# Substitutions in a minibinder against a phage tail fibre assembly protein

A target tryptophan, touched by both helices of the starting binder, was the landmark of this site. The target was a Caudovirales tail fibre assembly protein from Enterobacterales, and the binder was 75 residues long. All structures and binding changes here were computed by a predictive model, not measured.

Target sequence: MTDLNIPATEFSARAMAFSAIQPSDDMGENLEKMEANFNFSPSELVFVASAWKKDYITAGSWPQDAKPVTDEIYAKFIAVPPEGKVLSSDVQDNPCWVDKPEPTPEQLIAVAERKKDRLMSEAERVMGPLERAIKLDMATAEEKARLTEWEKYSVLLNRINPGDAPKIDWPPKPE

Starting binder: DDDDDDDDDWYERRMRQLKRQLRLARKMLKVFKKKGMPKAEKIIEPMIDHLKSNLRWVKDFVDDEDLEEFLEEDE

Modelled complex:
């Protein structure tokens, strides 16, 4: 069963709808023809369709190292990357999946700082109306309980030191 | 002779590459819509979504205030 025989002919038909060049049987029998529907730039890590070439050139952005690839290669690497992977090029200038690089300690601290700020701001937005409801003696029992949980969360959150990233035990967000 | 002590070259380079790629993909989507090419639109729209997703992930690791505005530029 070939339920994911990626339809290279379907990709070719779509790309030819963008191109004035018509395929022929002679050209289709040899892999990697110069009239390929798709091209890969190892330096830019991008796929460009031959049908787009004029617009890329007008913008000054057609990659100089673009090289033809088969429709099958294009389909494989335009798909969602495997978990934890990003598109790269190998030593033969072919597309490949590689691991995402590790962020620096400084970047991890900055991420934690931004996360703390966002969570603190969210807590303030949630607590404000609840505090007003209580002050006006309009709060339901549910609203009072919710405020208590968010106040506990806010206290724990304020105690987070982003400098401990990535080893931070973020308090669970209330519902 | 670059002495940039605080950069992570990979994340910043990847951000710039992704921004360039997204600009081009957005331009091509406009061309396909103007010419009435719905099959081409269906090919490039997932690419745009993929590029945006990667930029949002990279955004967490760079300090670029313009990036959020850029992601929403043509929305």
């Amino acid at each position: 069963m070939t339920d994911l025989n990626i339809p290279a002919t379907e990709f070719s038909a779509r790309a030819m709808a963008f191109s004035a060049i018509q395929p022929s049987d002679d050209m289709g029998e040899n892999l990697e023809k110069m009239e390929a529907n798709f091209n890969f730039s190892p330096s830019e890590l991008v796929f460009v369709a031959s049908a787009w070439k004029k617009d890329y050139i007008t913008a000054g952005s057609w990659p100089q190292d673009a090289k033809p690839v088969t429709d099958e290669i294009y389909a494989k690497f335009i798909a969602v990357p495997p978990e934890g992977k990003v598109l790269s090029s190998d030593v033969q200038d072919n597309p490949c999946w590689v691991d995402k690089p590790e962020p620096t300690p400084e970047q991890l601290i900055a991420v934690a700082e931004r996360k703390k700020d966002r969570l603190m701001s969210e807590a303030e937005r949630v607590m404000g109306p609840l505090e007003r409801a209580i002050k006006l003696d309009m709060a339901t029992a549910e609203e009072k309980a919710r405020l208590t949980e968010w106040e506990k969360y806010s206290v724990l959150l304020n105690r987070i030191n982003p400098g401990d990233a990535p080893k931070i035990d973020w308090p669970p967000k209330p519902e | 002779d670059d002495d940039d002590d605080d950069d992570d070259d990979w994340y910043e380079r990847r951000m710039r590459q992704l921004k360039r790629q997204l600009r081009l993909a957005r331009k091509m989507l406009k061309v396909f819509k103007k010419k009435g090419m719905p099959k081409a639109e269906k090919i490039i729209e997932p690419m745009i979504d993929h590029l945006k997703s990667n930029l949002r992930w990279v955004k967490d690791f760079v300090d670029d205030e313009d990036l959020e505005e850029f992601l929403e530029e043509d929305e």

At the start, binder Phe32, Ile44 and Met47 surrounded that tryptophan, Trp52. Binder Arg20 formed a salt bridge with target Glu44, while Trp10, Tyr11, Trp57 and Phe61 lay along the target's Lys100–Pro103 loop. Each variant was built on the best design so far, the incumbent, and compared with it.

## Val31→Ile/Trp57→Tyr/Phe61→Thr

Carrying Val31→Ile/Trp57→Tyr/Phe61→Thr, the binder was predicted to be about as strong as the starting design, which stayed the incumbent. In helix 2, Tyr57 kept the tryptophan's contacts with target Val86 and Lys100 and added a hydrogen bond to the Lys85 backbone. Thr61 still reached target Pro103 in the shifted pose, and position 31 had no steady partner before or after.

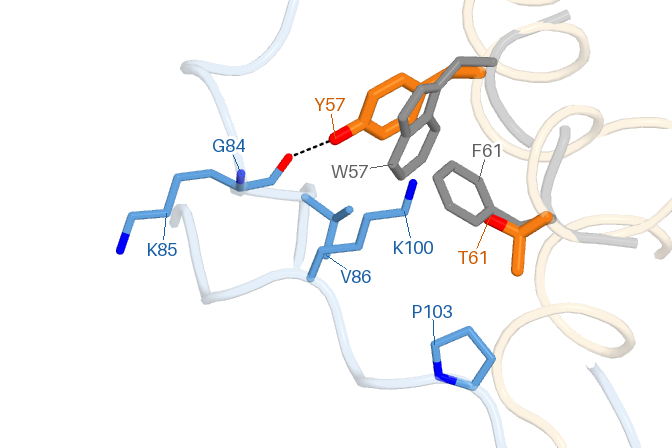
Trp57→Tyr/Phe61→Thr, with old side chains in gray, new ones in orange, and target residues including Lys85, Val86, Lys100 and Pro103 in blue. Each close-up shows one of several predicted models, with close polar atoms joined by dashes; the discussion ignores those that don't recur across predictions.

## Arg14→Val/Lys39→Tyr/Asp60→Asn

With Arg14→Val/Lys39→Tyr/Asp60→Asn made, the binder was expected to bind far worse, and the set was dropped. Arg14 had only grazed target Glu44 and Leu45, Lys39 had brushed target Phe18, and Asp60 had no regular partner. The variant could not be placed reliably, and such faint contacts did not explain the loss.

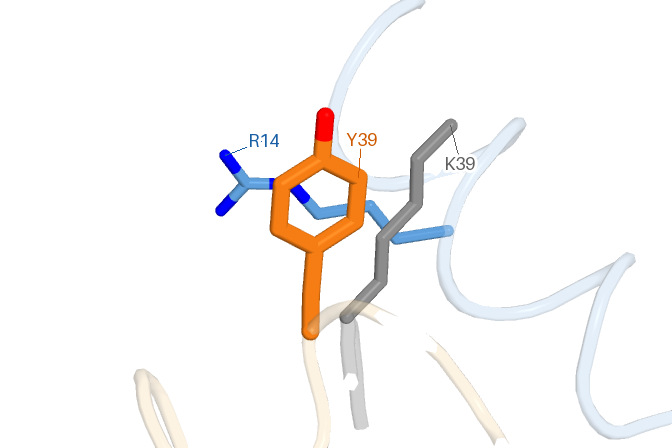
Binder Lys39→Tyr beside the target's Arg14.

## Asp8→Leu

Swapping in Asp8→Leu left predicted binding much like the incumbent's. The pose moved, but neither side chain engaged the target from this position early in helix 1. The leucine was not kept.

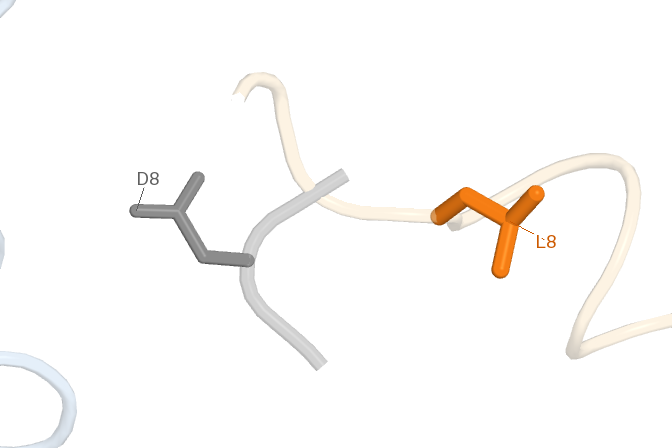
Asp8→Leu, with no target residue near enough to draw.

## Arg14→Ile/Phe32→Tyr/Phe61→Ile

After Arg14→Ile/Phe32→Tyr/Phe61→Ile, the complex was predicted to form less readily, so the incumbent stood. Phe32 had rested on target Trp52 and Phe61 on target Pro103. With no dependable pose for the variant, the loss could not be assigned to any one substitution.

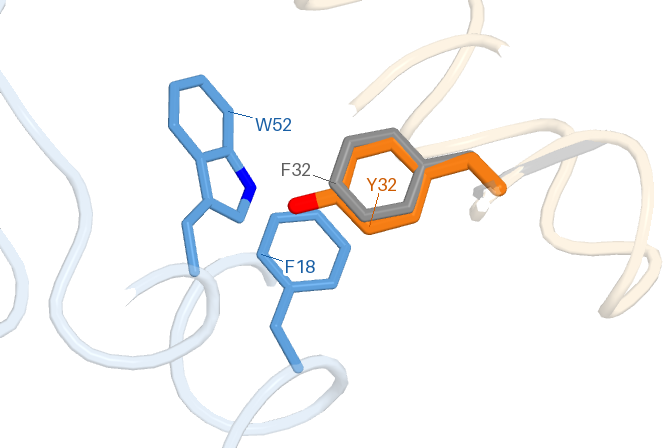
Phe32→Tyr near target Phe18 and Trp52.

## Arg14→Leu

Carrying Arg14→Leu alone, the binder was modelled as weaker than the incumbent and was set aside. No clear binding arrangement emerged. Although this helix 1 arginine had scarcely touched target Glu44, its opposite charge may have helped orient the starting design.

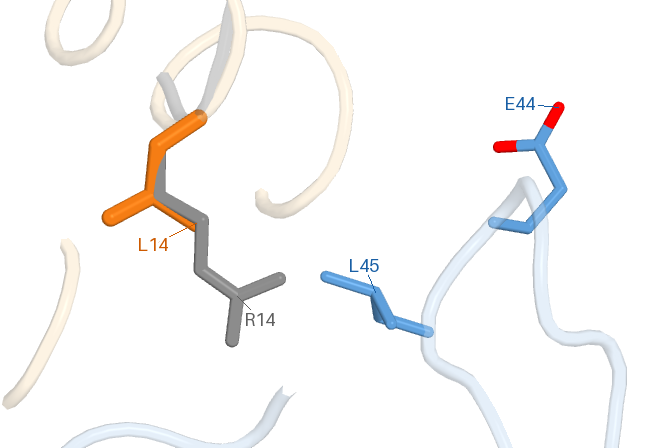
Arg14→Leu near target Glu44 and Leu45.

## Tyr11→Phe/Gln21→Glu/Ala40→Val

Once Tyr11→Phe/Gln21→Glu/Ala40→Val was made, computed binding was far worse, and the variant was discarded. Phe11 lacked the hydroxyl with which tyrosine could bond to the backbone of target Pro101. Glu21 put a negative charge where glutamine had touched target Val46, near the acidic Glu44. Position 40 had made no steady contact. Either of the first two changes could have hurt, but no trustworthy pose distinguished them.

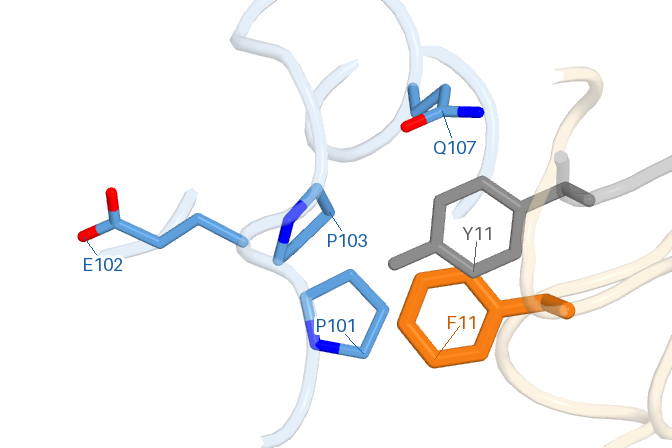
Tyr11→Phe beside target Pro101, Glu102, Pro103 and Gln107.

## Asp60→Ala

With Asp60→Ala swapped in, the binder ended up about level with the incumbent in predicted strength and did not replace it. This previously unengaged helix 2 position gained a backbone hydrogen bond to target Arg114, without evident benefit.

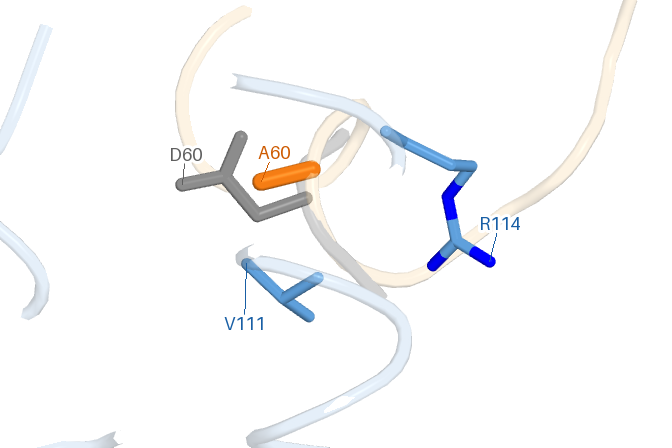
Asp60→Ala near target Val111 and Arg114.

## Gln21→His

When the binder underwent Gln21→His, its complex was predicted to form far more readily, and this variant became the incumbent. In the middle of helix 1, histidine kept glutamine's contact with target Val46, hydrogen-bonded to Glu44 and lay against Ser61. A flat ring with polar nitrogens plausibly suited this partly greasy, partly polar patch.

The binder also shifted. Arg20 gained a hydrogen bond to target Ser61, Leu24 reached target Ala59 and Met47 reached target Ala49, while Trp10 and Tyr11 let go of target Pro101.

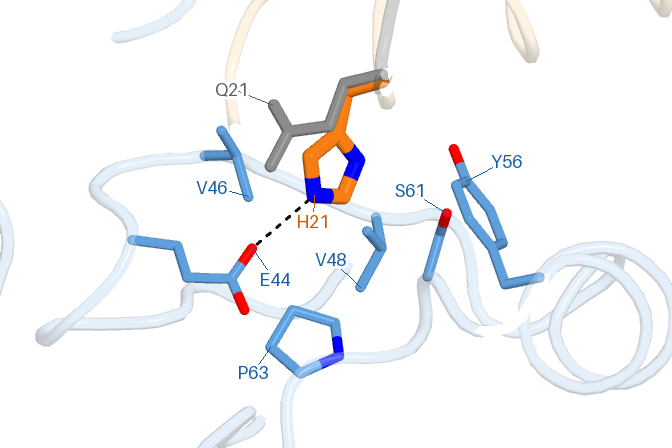
Gln21→His among target Glu44, Val46, Tyr56, Ser61 and Pro63.

## Lys39→Asp

Carrying Lys39→Asp, the binder was predicted to be no different from the His21 incumbent, which stayed. The helix 2 lysine had no lasting contact and aspartate only skimmed target Ser19, so the charge there seemed to matter little.

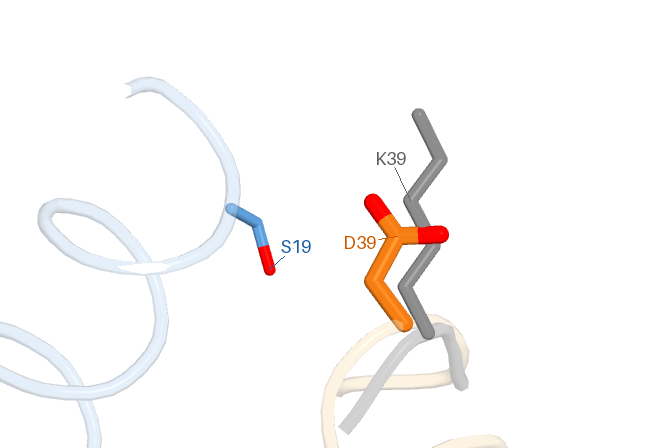
Lys39→Asp near target Ser19.

## Lys39→Gln

With Lys39→Gln made instead, the binder was expected to bind about equally well. Glutamine settled against target Ser12, a contact lysine had lacked, but it brought no apparent advantage and was not retained.

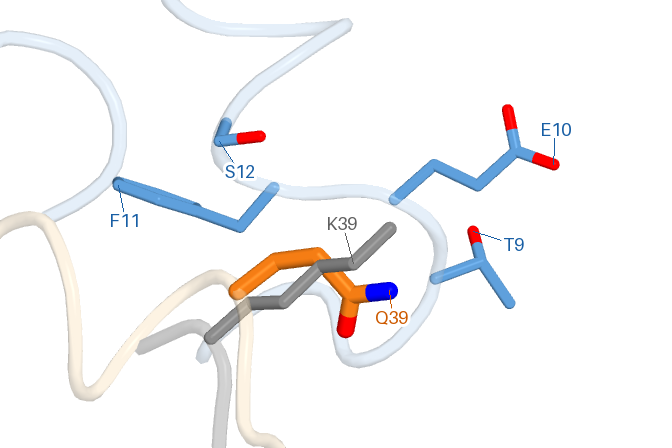
Lys39→Gln beside target Thr9 through Ser12.

## Leu24→Glu/Asp63→Phe/Glu65→Ser

Swapping in Leu24→Glu/Asp63→Phe/Glu65→Ser gave a far weaker predicted binder, which was dropped. Leu24 had nestled against target Tyr56 and Ala59, whereas the charged glutamate hardly reached Ala59 and Ser61. In the loop after helix 2, Phe63 touched target Lys115, Arg118 and Leu119 but gave up aspartate's salt bridge to Arg118, and Ser65 lost hold of that arginine. Poorer hydrophobic packing and lost charge pairing may both have contributed.

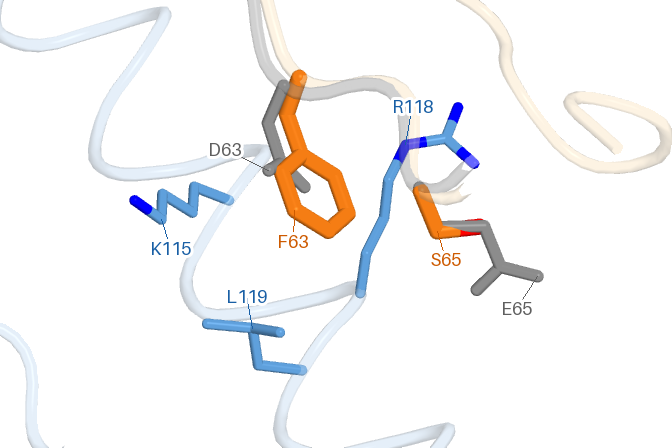
Asp63→Phe/Glu65→Ser near target Lys115, Arg118 and Leu119.

## Phe32→Ala

After Phe32→Ala, the modelled complex formed about as readily, leaving the incumbent in place. Alanine lost the contact with target Trp52, which suggested that this helix 1 ring was dispensable, perhaps because helix 2 also covered the tryptophan.

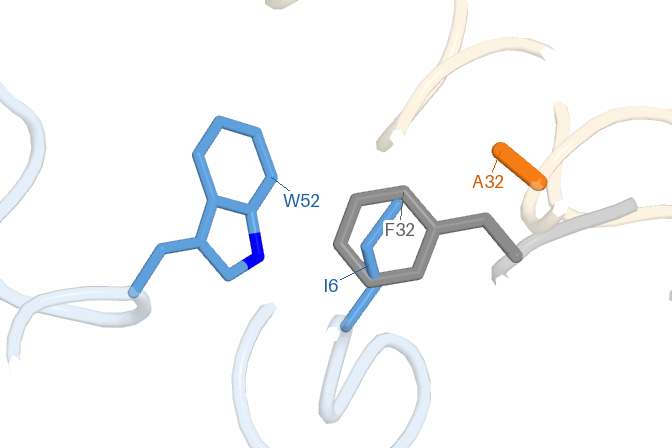
Phe32→Ala near target Ile6 and Trp52.

## Arg20→Tyr/Phe61→Leu/Asp64→Glu

Carrying Arg20→Tyr/Phe61→Leu/Asp64→Glu, the binder was computed to be weaker and was not kept. Tyr20 preserved the hydrogen bond to target Ser61 but not the salt bridge to Glu44. Phe61 had spread across target Pro101, Glu102, Pro103 and Gln107, while leucine merely grazed Val111. Position 64 stayed unengaged. Since Thr61 had been tolerated in an earlier background, the missing ring was not necessarily the cause.

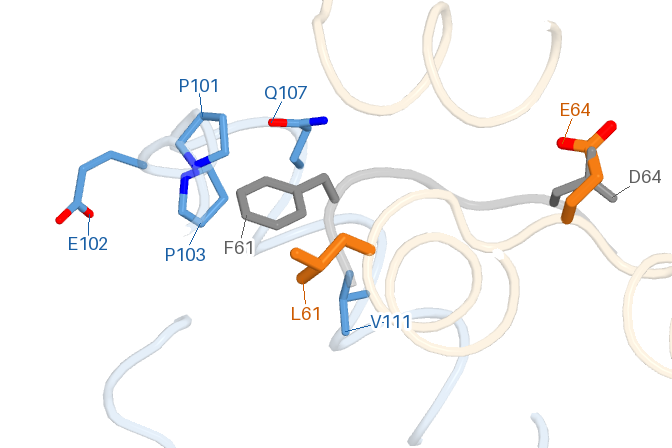
Phe61→Leu/Asp64→Glu with target Pro101, Glu102, Pro103, Gln107 and Val111.

## Phe32→His

Making Phe32→His was predicted to leave binding about the same, and the incumbent held. Histidine took over the contact with target Trp52, while binder Met47 withdrew from target Phe38, Trp52 and Tyr74 at no evident cost.

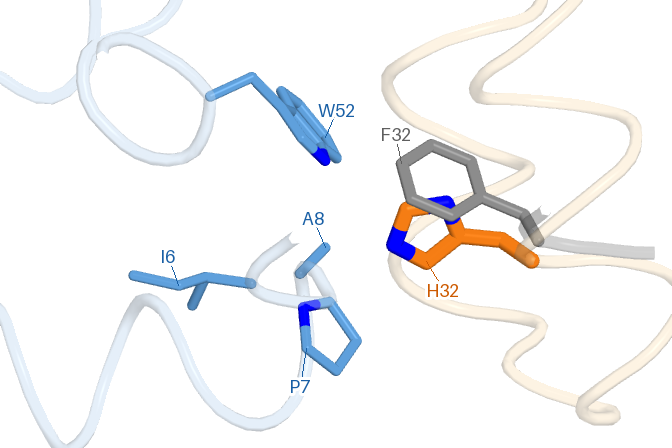
Phe32→His near target Ile6, Pro7, Ala8 and Trp52.

## Gln17→Pro

With Gln17→Pro swapped in, the modelled binder bound much like the incumbent and was not adopted. Proline often strains a helix, yet here it kept glutamine's contact with target Glu44. As the pose shifted, binder Trp10 and Tyr11 met target Pro101 and Pro103 while Met47 lost some packing, possibly an even trade.

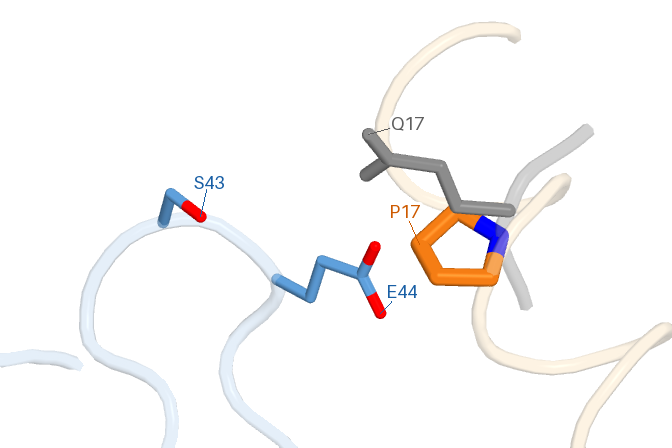
Gln17→Pro beside target Ser43 and Glu44.

## Arg14→Leu/His50→Asn/Ser53→Trp

When the binder underwent Arg14→Leu/His50→Asn/Ser53→Trp, the complex was predicted to form more readily, making this variant the incumbent. In helix 2, Ser53 had hardly reached target Pro81, whereas the broad tryptophan ring covered Ala79, Val80 and Pro81. Asn50 kept histidine's contact with target Ile78, left Phe47 and Leu87, and hydrogen-bonded to the Phe77 backbone.

Leu14 lay against target Glu44 and Leu45 without arginine's hydrogen bonds to their backbone. It had hurt on its own in the starting design, so His21 or the accompanying substitutions may have compensated. None of the three could be credited separately.

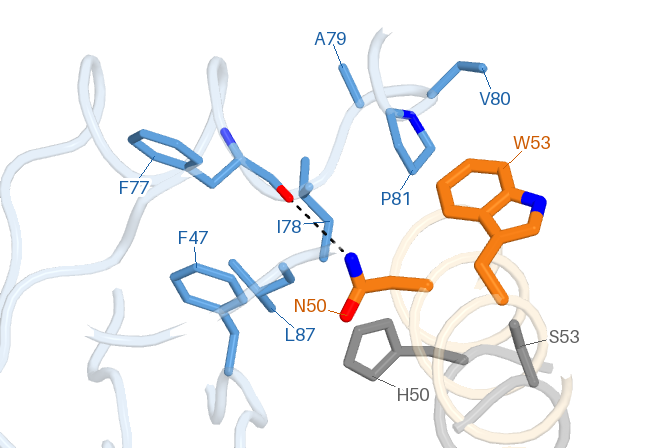
His50→Asn/Ser53→Trp against target Phe47, Phe77 through Pro81, and Leu87.

## The resulting design

The best design overall carried Arg14→Leu/Gln21→His/His50→Asn/Ser53→Trp. It was predicted to bind far better than the start, with a confidently modelled interface.

Final binder: DDDDDDDDDWYERLMRQLKRHLRLARKMLKVFKKKGMPKAEKIIEPMIDNLKWNLRWVKDFVDDEDLEEFLEEDE

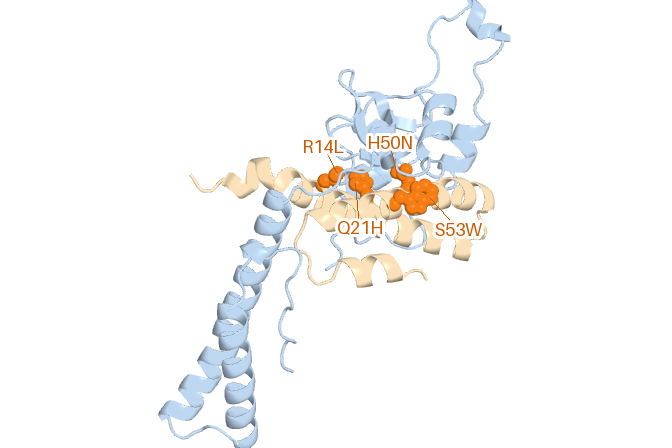
The whole final complex, with the target in pale blue, the binder in pale orange and side chains that differ from the start as orange spheres.

## What the target wanted

The predictions most clearly favored histidine at binder position 21, bonding to target Glu44 and packing between Val46 and Ser61. Evidence from combined substitutions also pointed to a hydrophobic residue at 24, a large aromatic at 53, a hydrogen-bond donor at 50, and acids at 63 and 65 facing target Arg118. Arginine at 20 and phenylalanine at 61 seemed worth keeping once His21 was present.

Nonpolar binder residues at 28, 43, 44 and 47 covered target Trp52, though none was varied. Positions 8, 32, 39 and 60 tolerated single substitutions without gain. The predictions disfavored variants that put glutamate at 21 or 24, stripped the acids from 63 and 65, or made position 14 aliphatic in the starting background.